The target is a cupin type-2 domain-containing protein from Clostridia, possibly represented here by a single domain. The site is a patch of strands and adjoining loops, approached by a nanobody. All structures and binding effects come from computation, not experiment.

Target sequence: MLVKDIRECSYFAAEDGSILCELLHPLREGGKIALQCSIAHARIPAGKSTIPHKLQESAEVYYILEGEGVLHVDKEIVNVKPGRAVYVPPGAVQYLENTGDGELSFLCIVDPMWTAEQDRGQTQEGRMRHKHGAA

Starting nanobody: QVKLEESGGGLVQAGGSLRLSCAASGSLSDLALVGWFRQAPGKEREFVADIFIVSGSTYYADSVKGRFTIYRDNYKNTVYLQMNSLKPEDTAVYYCNAIDRETGEEYWGQGTQVTVSS

Modelled complex:
Amino acid sequence: MLVKDIRECSYFAAEDGSILCELLHPLREGGKIALQCSIAHARIPAGKSTIPHKLQESAEVYYILEGEGVLHVDKEIVNVKPGRAVYVPPGAVQYLENTGDGELSFLCIVDPMWTAEQDRGQTQEGRMRHKHGAA
Amino acid sequence: QVKLEESGGGLVQAGGSLRLSCAASGSLSDLALVGWFRQAPGKEREFVADIFIVSGSTYYADSVKGRFTIYRDNYKNTVYLQMNSLKPEDTAVYYCNAIDRETGEEYWGQGTQVTVSS
């Protein structure tokens, strides 16, 4: 059994103010884990957004824990709130805006697991937002 | 392919103002994010400001907050950077940058020179 707790997680801050922690990543767990997806916990302060990006070969599921926002998937737009899960297919351009008054908190589930090599189409010059879902 | 054309650069005294324009060859509604970067001679390109086209939400580098304002005009397919209280340190080539809403492709303009004299 492996237990992960967000209160003990190593968070890193993106330049745009989003805050990420890898909860479970098959390549980070020091051995044989049968899970093929990665799970990150993410937080976006009020008035902030992630930078548009796409995952070349992975799907992503956003599961909202707290707050409210707008998720953009190509030209499709959906409001998100606690308990809502949104499936984003491989290759779709995606970004999430916090439209609430407080922190937007959610899980990022990436299947197959997130890798830097497949996260493409981002601005490169020092922009932390292009690192969404980084280990 | 979207083409970006910058204009509005020039020479200005410290404390002065300039407005940069970035005209897109297509509709702004095809873009997710449009912004400005700058590069001084011998330095790396750095982020200045951007705007999310659908929502109008903006983000600024700390060095320009309170002095620069980014905004869009959807009818003219143009994004503007209003630069006030200019300093010699703002001297650079300013580049427009955009991310395509459907392909994720990144586009760059050719740049416009801004020179702030003391």
């Amino acid at each position: 059994m492996l237990v992960k707790d967000i209160r003990e997680c190593s968070y890193f801050a993106a330049e745009d103010g989003s805050i990420l922690c890898e909860l479970l990543h098959p390549l980070r767990e020091g051995g044989k884990i049968a899970l093929q997806c990665s799970i990150a916990h993410a937080r976006i302060p009020a008035g902030k957004s992630t930078i548009p990006h796409k995952l070349q070969e992975s799907a992503e599921v956003y599961y909202i824990l707290e707050g409210e926002g707008v998720l953009h998937v190509d030209k499709e737009i959906v409001n998100v709130k606690p308990g809502r899960a949104v499936y984003v297919p491989p290759g779709a351009v995606q970004y999430l805006e916090n439209t609430g008054d407080g922190e937007l908190s959610f899980l990022c589930i990436v299947d197959p697991m997130w890798t830097a090599e497949q996260d493409r189409g981002q601005t490169q010059e020092g922009r932390m937002r292009h690192k969404h879902g980084a280990a | 392919q979207v083409k970006l054309e910058e204009s509005g650069g020039g020479l200005v005294q410290a404390g002065g103002s300039l407005r940069l324009s970035c005209a897109a060859s297509g509709s702004l509604s095809d873009l997710a994010l449009v912004g400005w970067f700058r590069q001084a001679p011998g330095k790396e390109r750095e982020f200045v400001a951007d705007i999310f086209i659908v929502s109008g939400s903006t983000y600024y580098a700390d060095s320009v907050k309170g002095r620069f304002t980014i905004y869009r005009d959807n009818y003219k397919n143009t994004v503007y950077l209003q630069m006030n209280s200019l300093k010699p340190e703002d001297t650079a080539v300013y580049y427009c940058n955009a991310i395509d809403r459907e392909t994720g492709e990144e586009y760059w303009g050719q740049g416009t020179q801004v020179t702030v004299s003391s």

Numbering is sequential along each chain, without an antibody scheme. The starting nanobody lies against target Pro52 and Tyr95, with polar contacts to target Lys54, Lys75 and Glu97. Every substitution is made in the nanobody and compared with the baseline, the best design so far.

## Round 1: position 102

With p.Glu102Asp in CDR3, computed binding goes down sharply. Glu102 rests against target Lys75, whereas the variant cannot be placed reliably. Aspartate keeps the charge but is one methylene shorter, so reach may matter here.

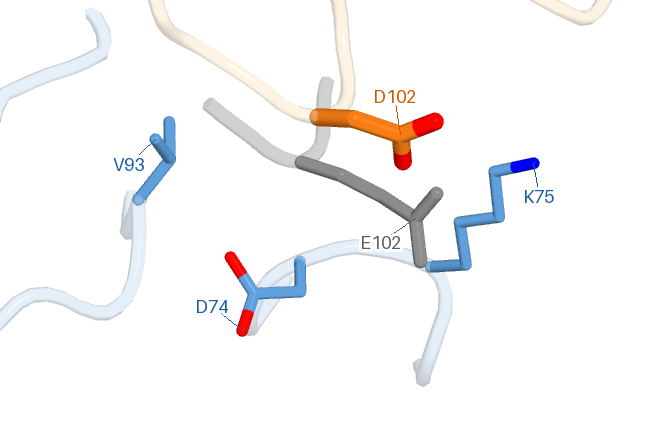
p.Glu102Asp near target Asp74, Lys75 and Val93, with the old side chain gray, the new one orange and target residues blue. Only one of the repeated predictions is pictured each time, with dashes for its possible hydrogen bonds; the description keeps to bonds found in a majority of the models.

## Round 2: position 104

The CDR3 substitution p.Gly104Asn is predicted to weaken binding greatly. Gly104 only grazes target Val93 and Gly121, yet its replacement leaves no dependable model of the complex. The loop may need glycine's small size or backbone freedom.

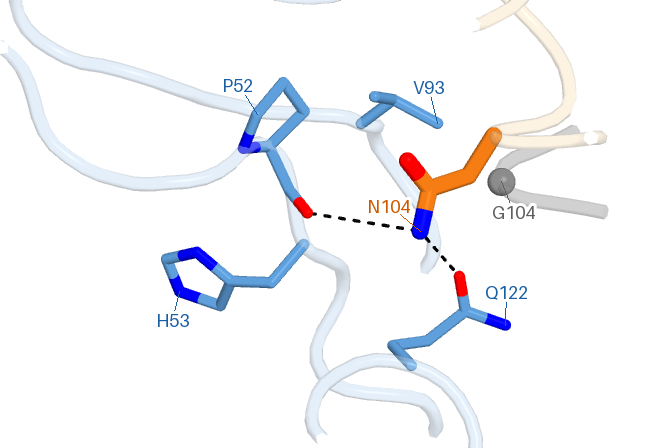
p.Gly104Asn with target Pro52, His53, Val93 and Gln122.

## Round 3: positions 52 and 59

Carrying p.Phe52Tyr and p.Tyr59Phe in CDR2, the nanobody is predicted to bind better. Residue 52 keeps its packing against target Ser49 and Tyr95, gives up target Pro52, and gains hydrogen bonds to target His130 and the Thr50 backbone. Residue 59 extends its contact from target Lys48 to Ser49 and His130. Elsewhere, nanobody Glu102 gains a salt bridge with target Lys75.

The added hydroxyl plausibly suits this polar loop, although neither substitution is tested alone. Both enter the baseline.

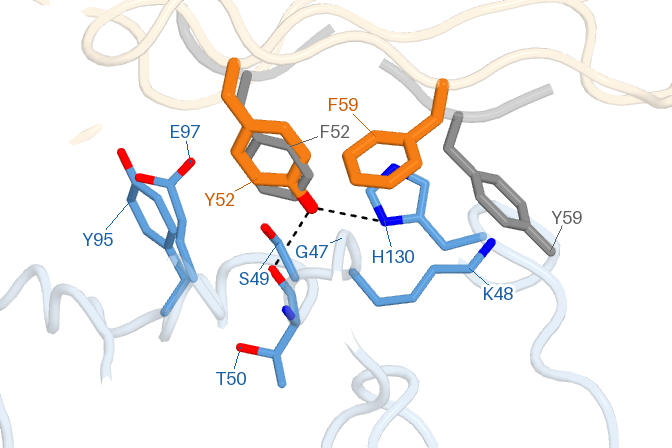
p.Phe52Tyr and p.Tyr59Phe with target Lys48, Ser49, Thr50, Tyr95 and His130.

## Round 4: positions 52 and 103

For p.Tyr52Phe with p.Thr103Tyr, the predicted effect is strongly negative. No convincing complex emerges. The first removes the hydrogen-bonding hydroxyl, and the second adds a bulky ring where CDR3 makes a backbone hydrogen bond with target Lys54. Since the starting design accommodates Phe52, suspicion falls on Tyr103, but remains unconfirmed.

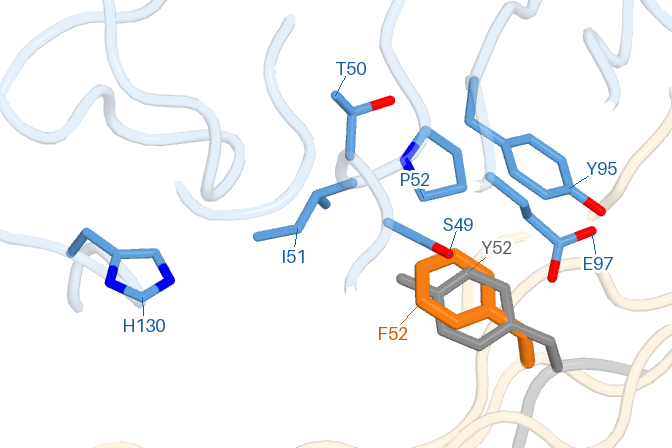
p.Tyr52Phe with target Ser49, Thr50, Pro52 and Tyr95.

## Round 5: position 32

Computed binding goes down steeply with p.Ala32Ser in CDR1. Both side chains lie against target Pro52 and Tyr95, though the variant lacks the salt bridge from nanobody Glu102 to target Lys75. A hydroxyl may be costly to bury against these rings, but the contacts hardly explain so large a drop.

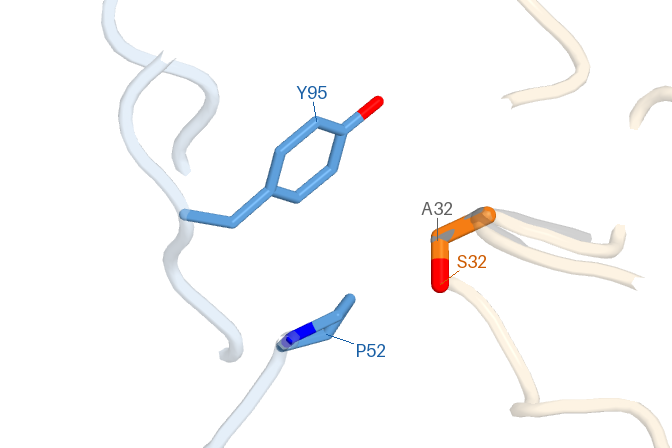
p.Ala32Ser with target Pro52 and Tyr95.

## Round 6: position 59

After p.Phe59Gln, predicted binding is essentially unchanged. Phenylalanine lies against target Lys48, Ser49 and His130, while glutamine merely brushes the first two. The ring therefore seems dispensable, which points toward Tyr52 as the source of the round 3 gain. The baseline keeps Phe59.

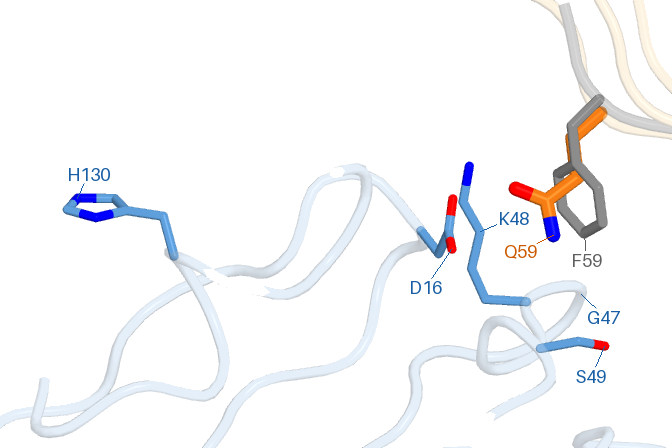
p.Phe59Gln with target Lys48, Ser49 and His130.

## Round 7: positions 54 and 104

Together, p.Val54Leu and p.Gly104Asp are predicted to weaken binding severely. Val54 of CDR2 sits against target His72 and Gly104 skims target Val93, but the variant's placement is uncertain. Losing the glycine could be sufficient, as in round 2, so leucine cannot be judged separately.

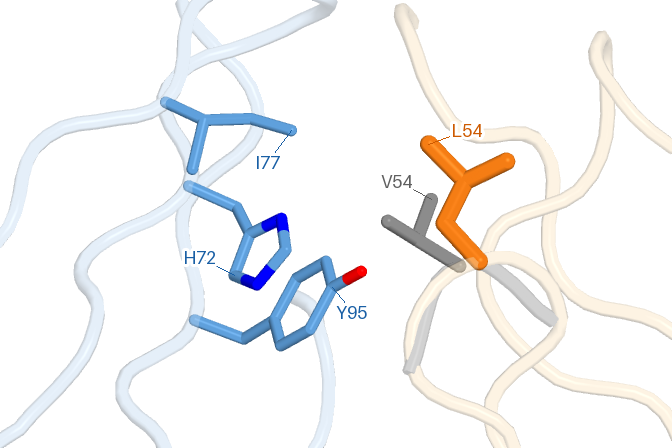
p.Val54Leu, laid onto the earlier design's pose, with target His72, Ile77 and Tyr95.

## Round 8: position 101

The p.Arg101Tyr variant is predicted to bind far worse. Arg101 of CDR3 lies along target Lys75 and hydrogen-bonds to its backbone. With tyrosine, no trustworthy arrangement is found, perhaps because a rigid ring cannot follow arginine's flexible path.

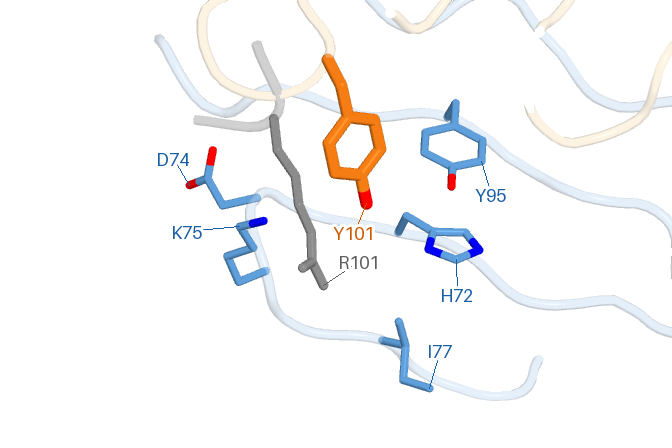
p.Arg101Tyr with target His72, Asp74, Lys75 and Ile77.

## Round 9: position 52

On its own, p.Tyr52His has a large negative predicted effect. Tyrosine packs against target Ser49 and Tyr95 while hydrogen-bonding to target Thr50 and His130; the histidine variant has no well-defined binding mode. Its smaller, more polar ring probably cannot supply the same packing and reach.

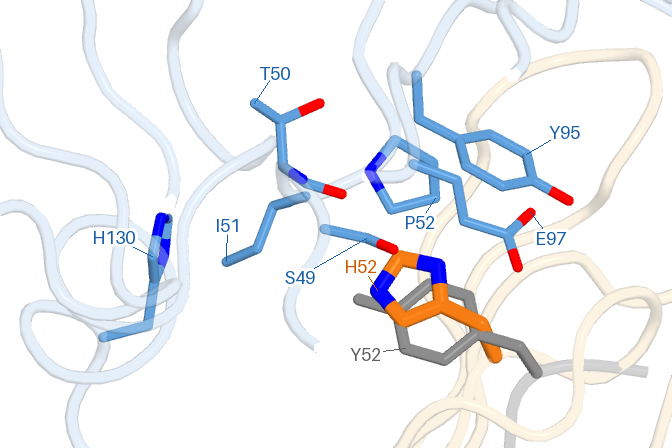
p.Tyr52His with target Ser49, Thr50, Tyr95 and His130.

## Round 10: positions 52 and 54

When p.Tyr52Asn accompanies p.Val54Ile, computed binding goes down heavily. The model no longer settles on a complex. Asparagine removes the ring beside target Tyr95, and isoleucine adds bulk beside target His72. The result fits a need for a large aromatic residue at 52, although either change could contribute.

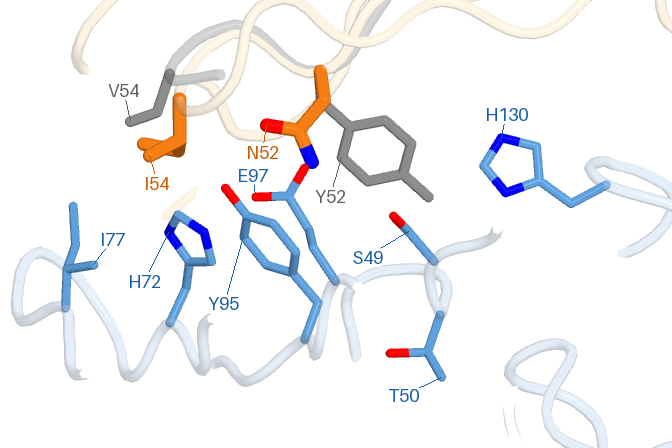
p.Tyr52Asn and p.Val54Ile, laid onto the earlier design's pose, with target Ser49, Thr50, His72 and Tyr95.

## Round 11: position 57

The CDR2 substitution p.Ser57Arg is predicted to strengthen binding. Serine scarcely reaches target Glu97. Arginine packs against target Glu97 and Gly47, and hydrogen-bonds to target Ser49 and the backbones of Gly47, Lys48 and Asn98. Nanobody Tyr52 also gains a hydrogen bond to the target Ser49 backbone.

The long side chain apparently delivers its guanidinium group, a versatile hydrogen-bond donor, to backbone carbonyls beyond serine's reach. Arg57 joins the baseline.

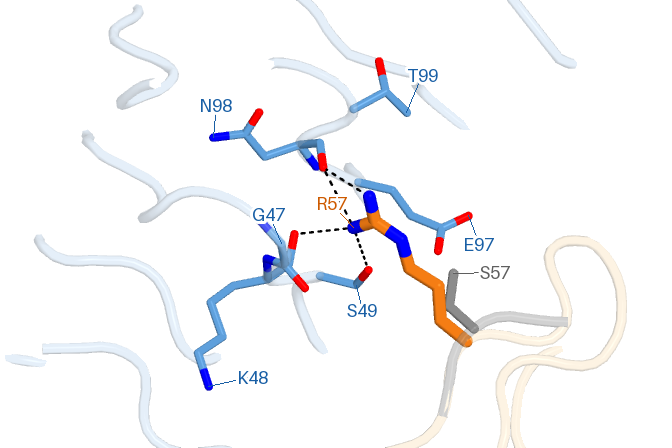
p.Ser57Arg with target Gly47, Lys48, Ser49, Glu97 and Asn98.

## Round 12: positions 52 and 100

Combining p.Tyr52Phe with p.Asp100Glu makes computed binding go down. Phe52 still packs against target Ser49 and Tyr95 but loses the hydrogen bonds to the Ser49 and Thr50 backbones. Nanobody Arg57 also loses its bonds to target Lys48 and Ser49. Residue 100, in CDR3, only grazes target Val93 in either form, so the missing hydroxyl is the likelier cause, though it is not isolated.

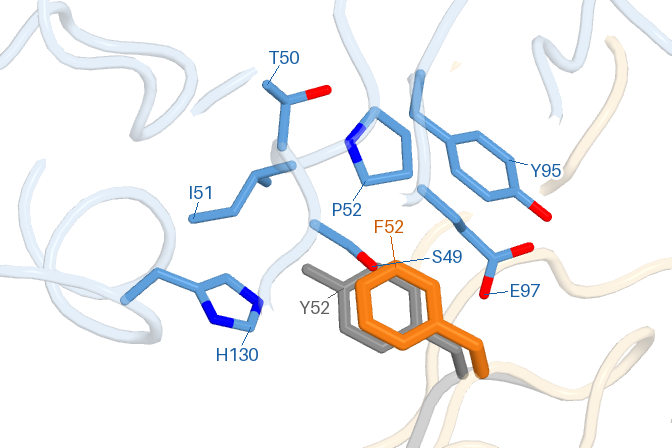
p.Tyr52Phe with target Ser49, Thr50 and Tyr95.

## Round 13: positions 33 and 103

With p.Leu33Asn and p.Thr103Tyr, the nanobody is predicted to bind much worse. It cannot be positioned with confidence. Leu33 of CDR1 covers target Ile51 and Pro52, a nonpolar surface that should suit an amide poorly. However, Tyr103, replacing the threonine at target Lys54, also figures in round 4 and could explain both losses.

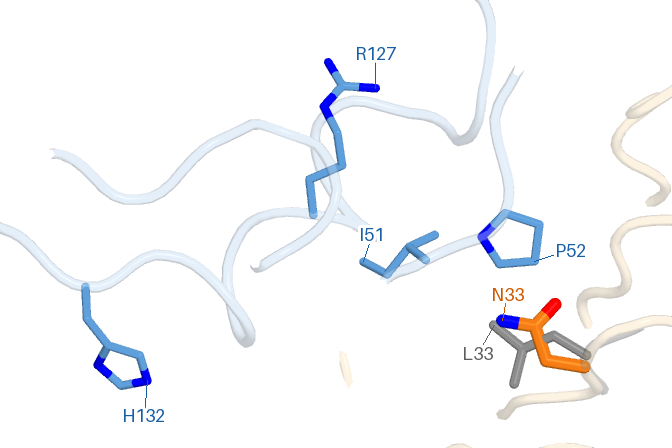
p.Leu33Asn with target Ile51, Pro52, Arg127 and His132.

## Round 14: positions 32 and 35

The predicted effect of p.Ala32Pro plus p.Gly35Arg, both in CDR1, is strongly negative. Proline retains alanine's contacts with target Pro52 and Tyr95. Arginine lightly touches target Ile51 and Gly126, where glycine has no steady partner. Nanobody Asp30 loses its salt bridge with target Lys75, and Arg57 its bond to target Lys48. Either proline's rigidity or arginine's bulk might shift the loop.

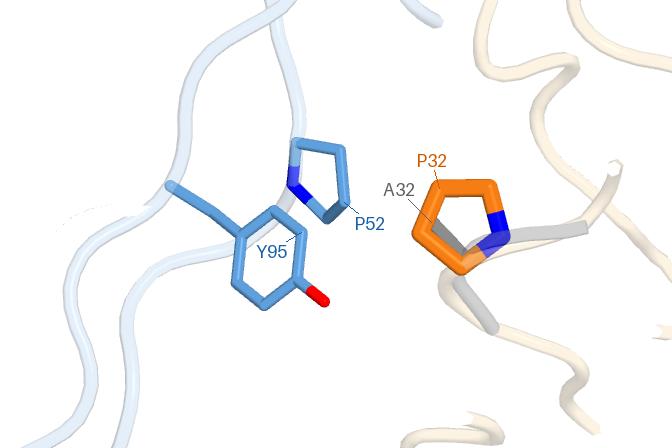
p.Ala32Pro with target Pro52 and Tyr95.

## Round 15: position 106

Predicted binding holds about level with p.Glu106Asn in CDR3. Both residues rest against target Gln122, suggesting that this contact needs no negative charge. A few contacts come and go elsewhere, and Glu106 stays in the baseline.

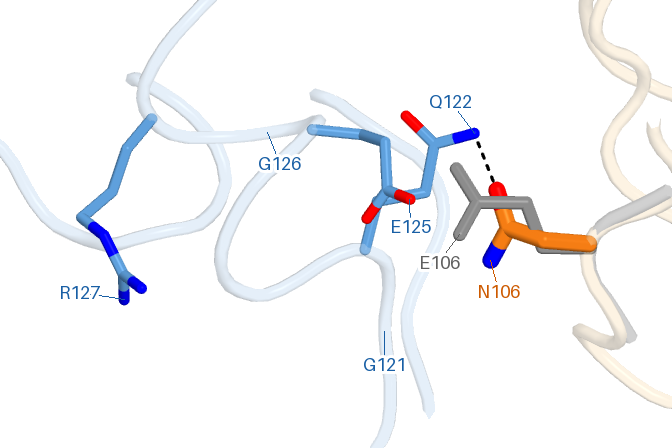
p.Glu106Asn with target Gln122, Glu125 and Arg127.

## Round 16: positions 35 and 57

The pair p.Gly35Ser and p.Arg57His is predicted to weaken binding. Ser35 gains a hydrogen bond to target Arg127. His57 bonds to target Glu97 but gives up arginine's network with target Gly47, Lys48, Ser49 and Asn98. Histidine's shorter reach is a plausible cause, though serine's share is unknown.

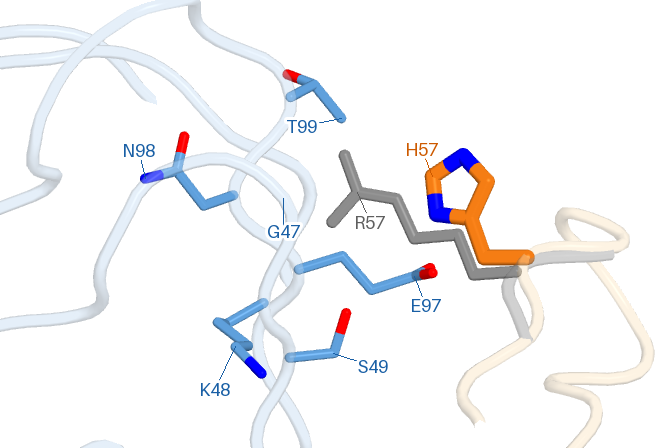
p.Arg57His with target Gly47, Lys48, Ser49, Glu97 and Asn98.

## Round 17: positions 52 and 100

Computed binding goes far down with p.Tyr52His and p.Asp100Tyr. No credible complex remains to preserve Tyr52's bonds to target Ser49 and Thr50. Histidine alone produces a similar result in round 9, so little can be learned about the added ring near target Val93.

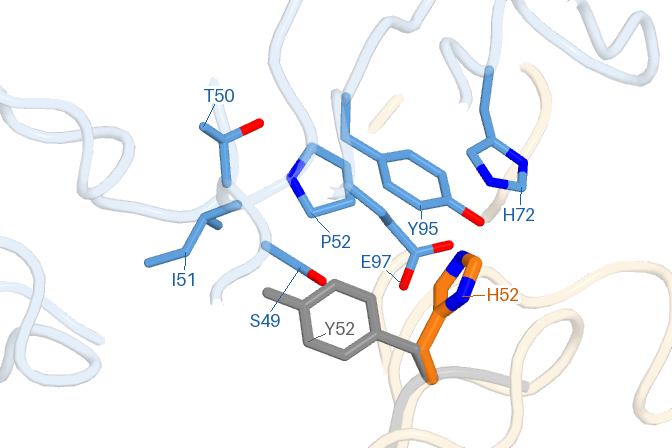
p.Tyr52His, laid onto the earlier design's pose, with target Ser49, Thr50 and Tyr95.

## The resulting design

The best design is that of round 11, carrying p.Phe52Tyr, p.Ser57Arg and p.Tyr59Phe. It is predicted to bind far better than the starting nanobody, and its modelled interface is moderately confident.

Final nanobody: QVKLEESGGGLVQAGGSLRLSCAASGSLSDLALVGWFRQAPGKEREFVADIYIVSGRTFYADSVKGRFTIYRDNYKNTVYLQMNSLKPEDTAVYYCNAIDRETGEEYWGQGTQVTVSS

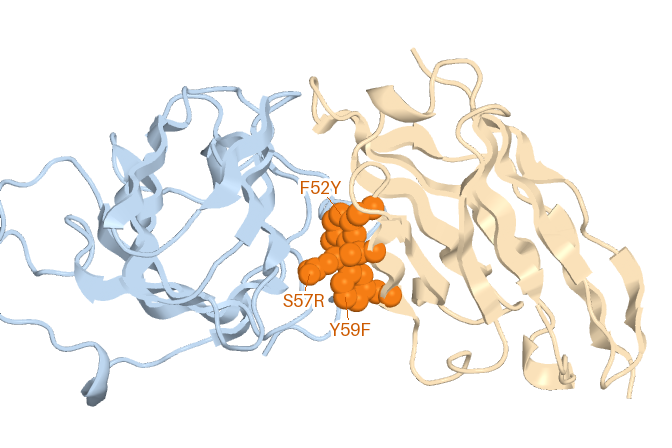
The final complex, with the target pale blue, the nanobody pale orange and side chains that differ from the start as orange spheres.

## What the target wants from a binder

The predictions favor a CDR2 that hydrogen-bonds to the backbone of the target loop from Gly47 to Thr50. Nanobody position 52 does best with tyrosine, whose ring also meets target Tyr95, and position 57 with a long donor, arginine. Nearby, nanobody Val54 and Ser55 contact target His72 and Glu97, respectively, though neither is tested alone.

Against target Pro52, the models favor small, nonpolar Ala32, supported by Leu33 and Ile99. Target Lys75 is held by nanobody Asp30, Arg101 and Glu102, while nanobody Thr103 makes a backbone bond with target Lys54. Nanobody positions 59 and 106 appear more forgiving, accepting glutamine and asparagine, respectively.

The predictions argue against histidine at nanobody position 52, a hydroxyl at 32, tyrosine at 101, a shorter acid at 102 and replacement of Gly104. Tyrosine at 103 is also suspect, although it is seen only alongside other substitutions.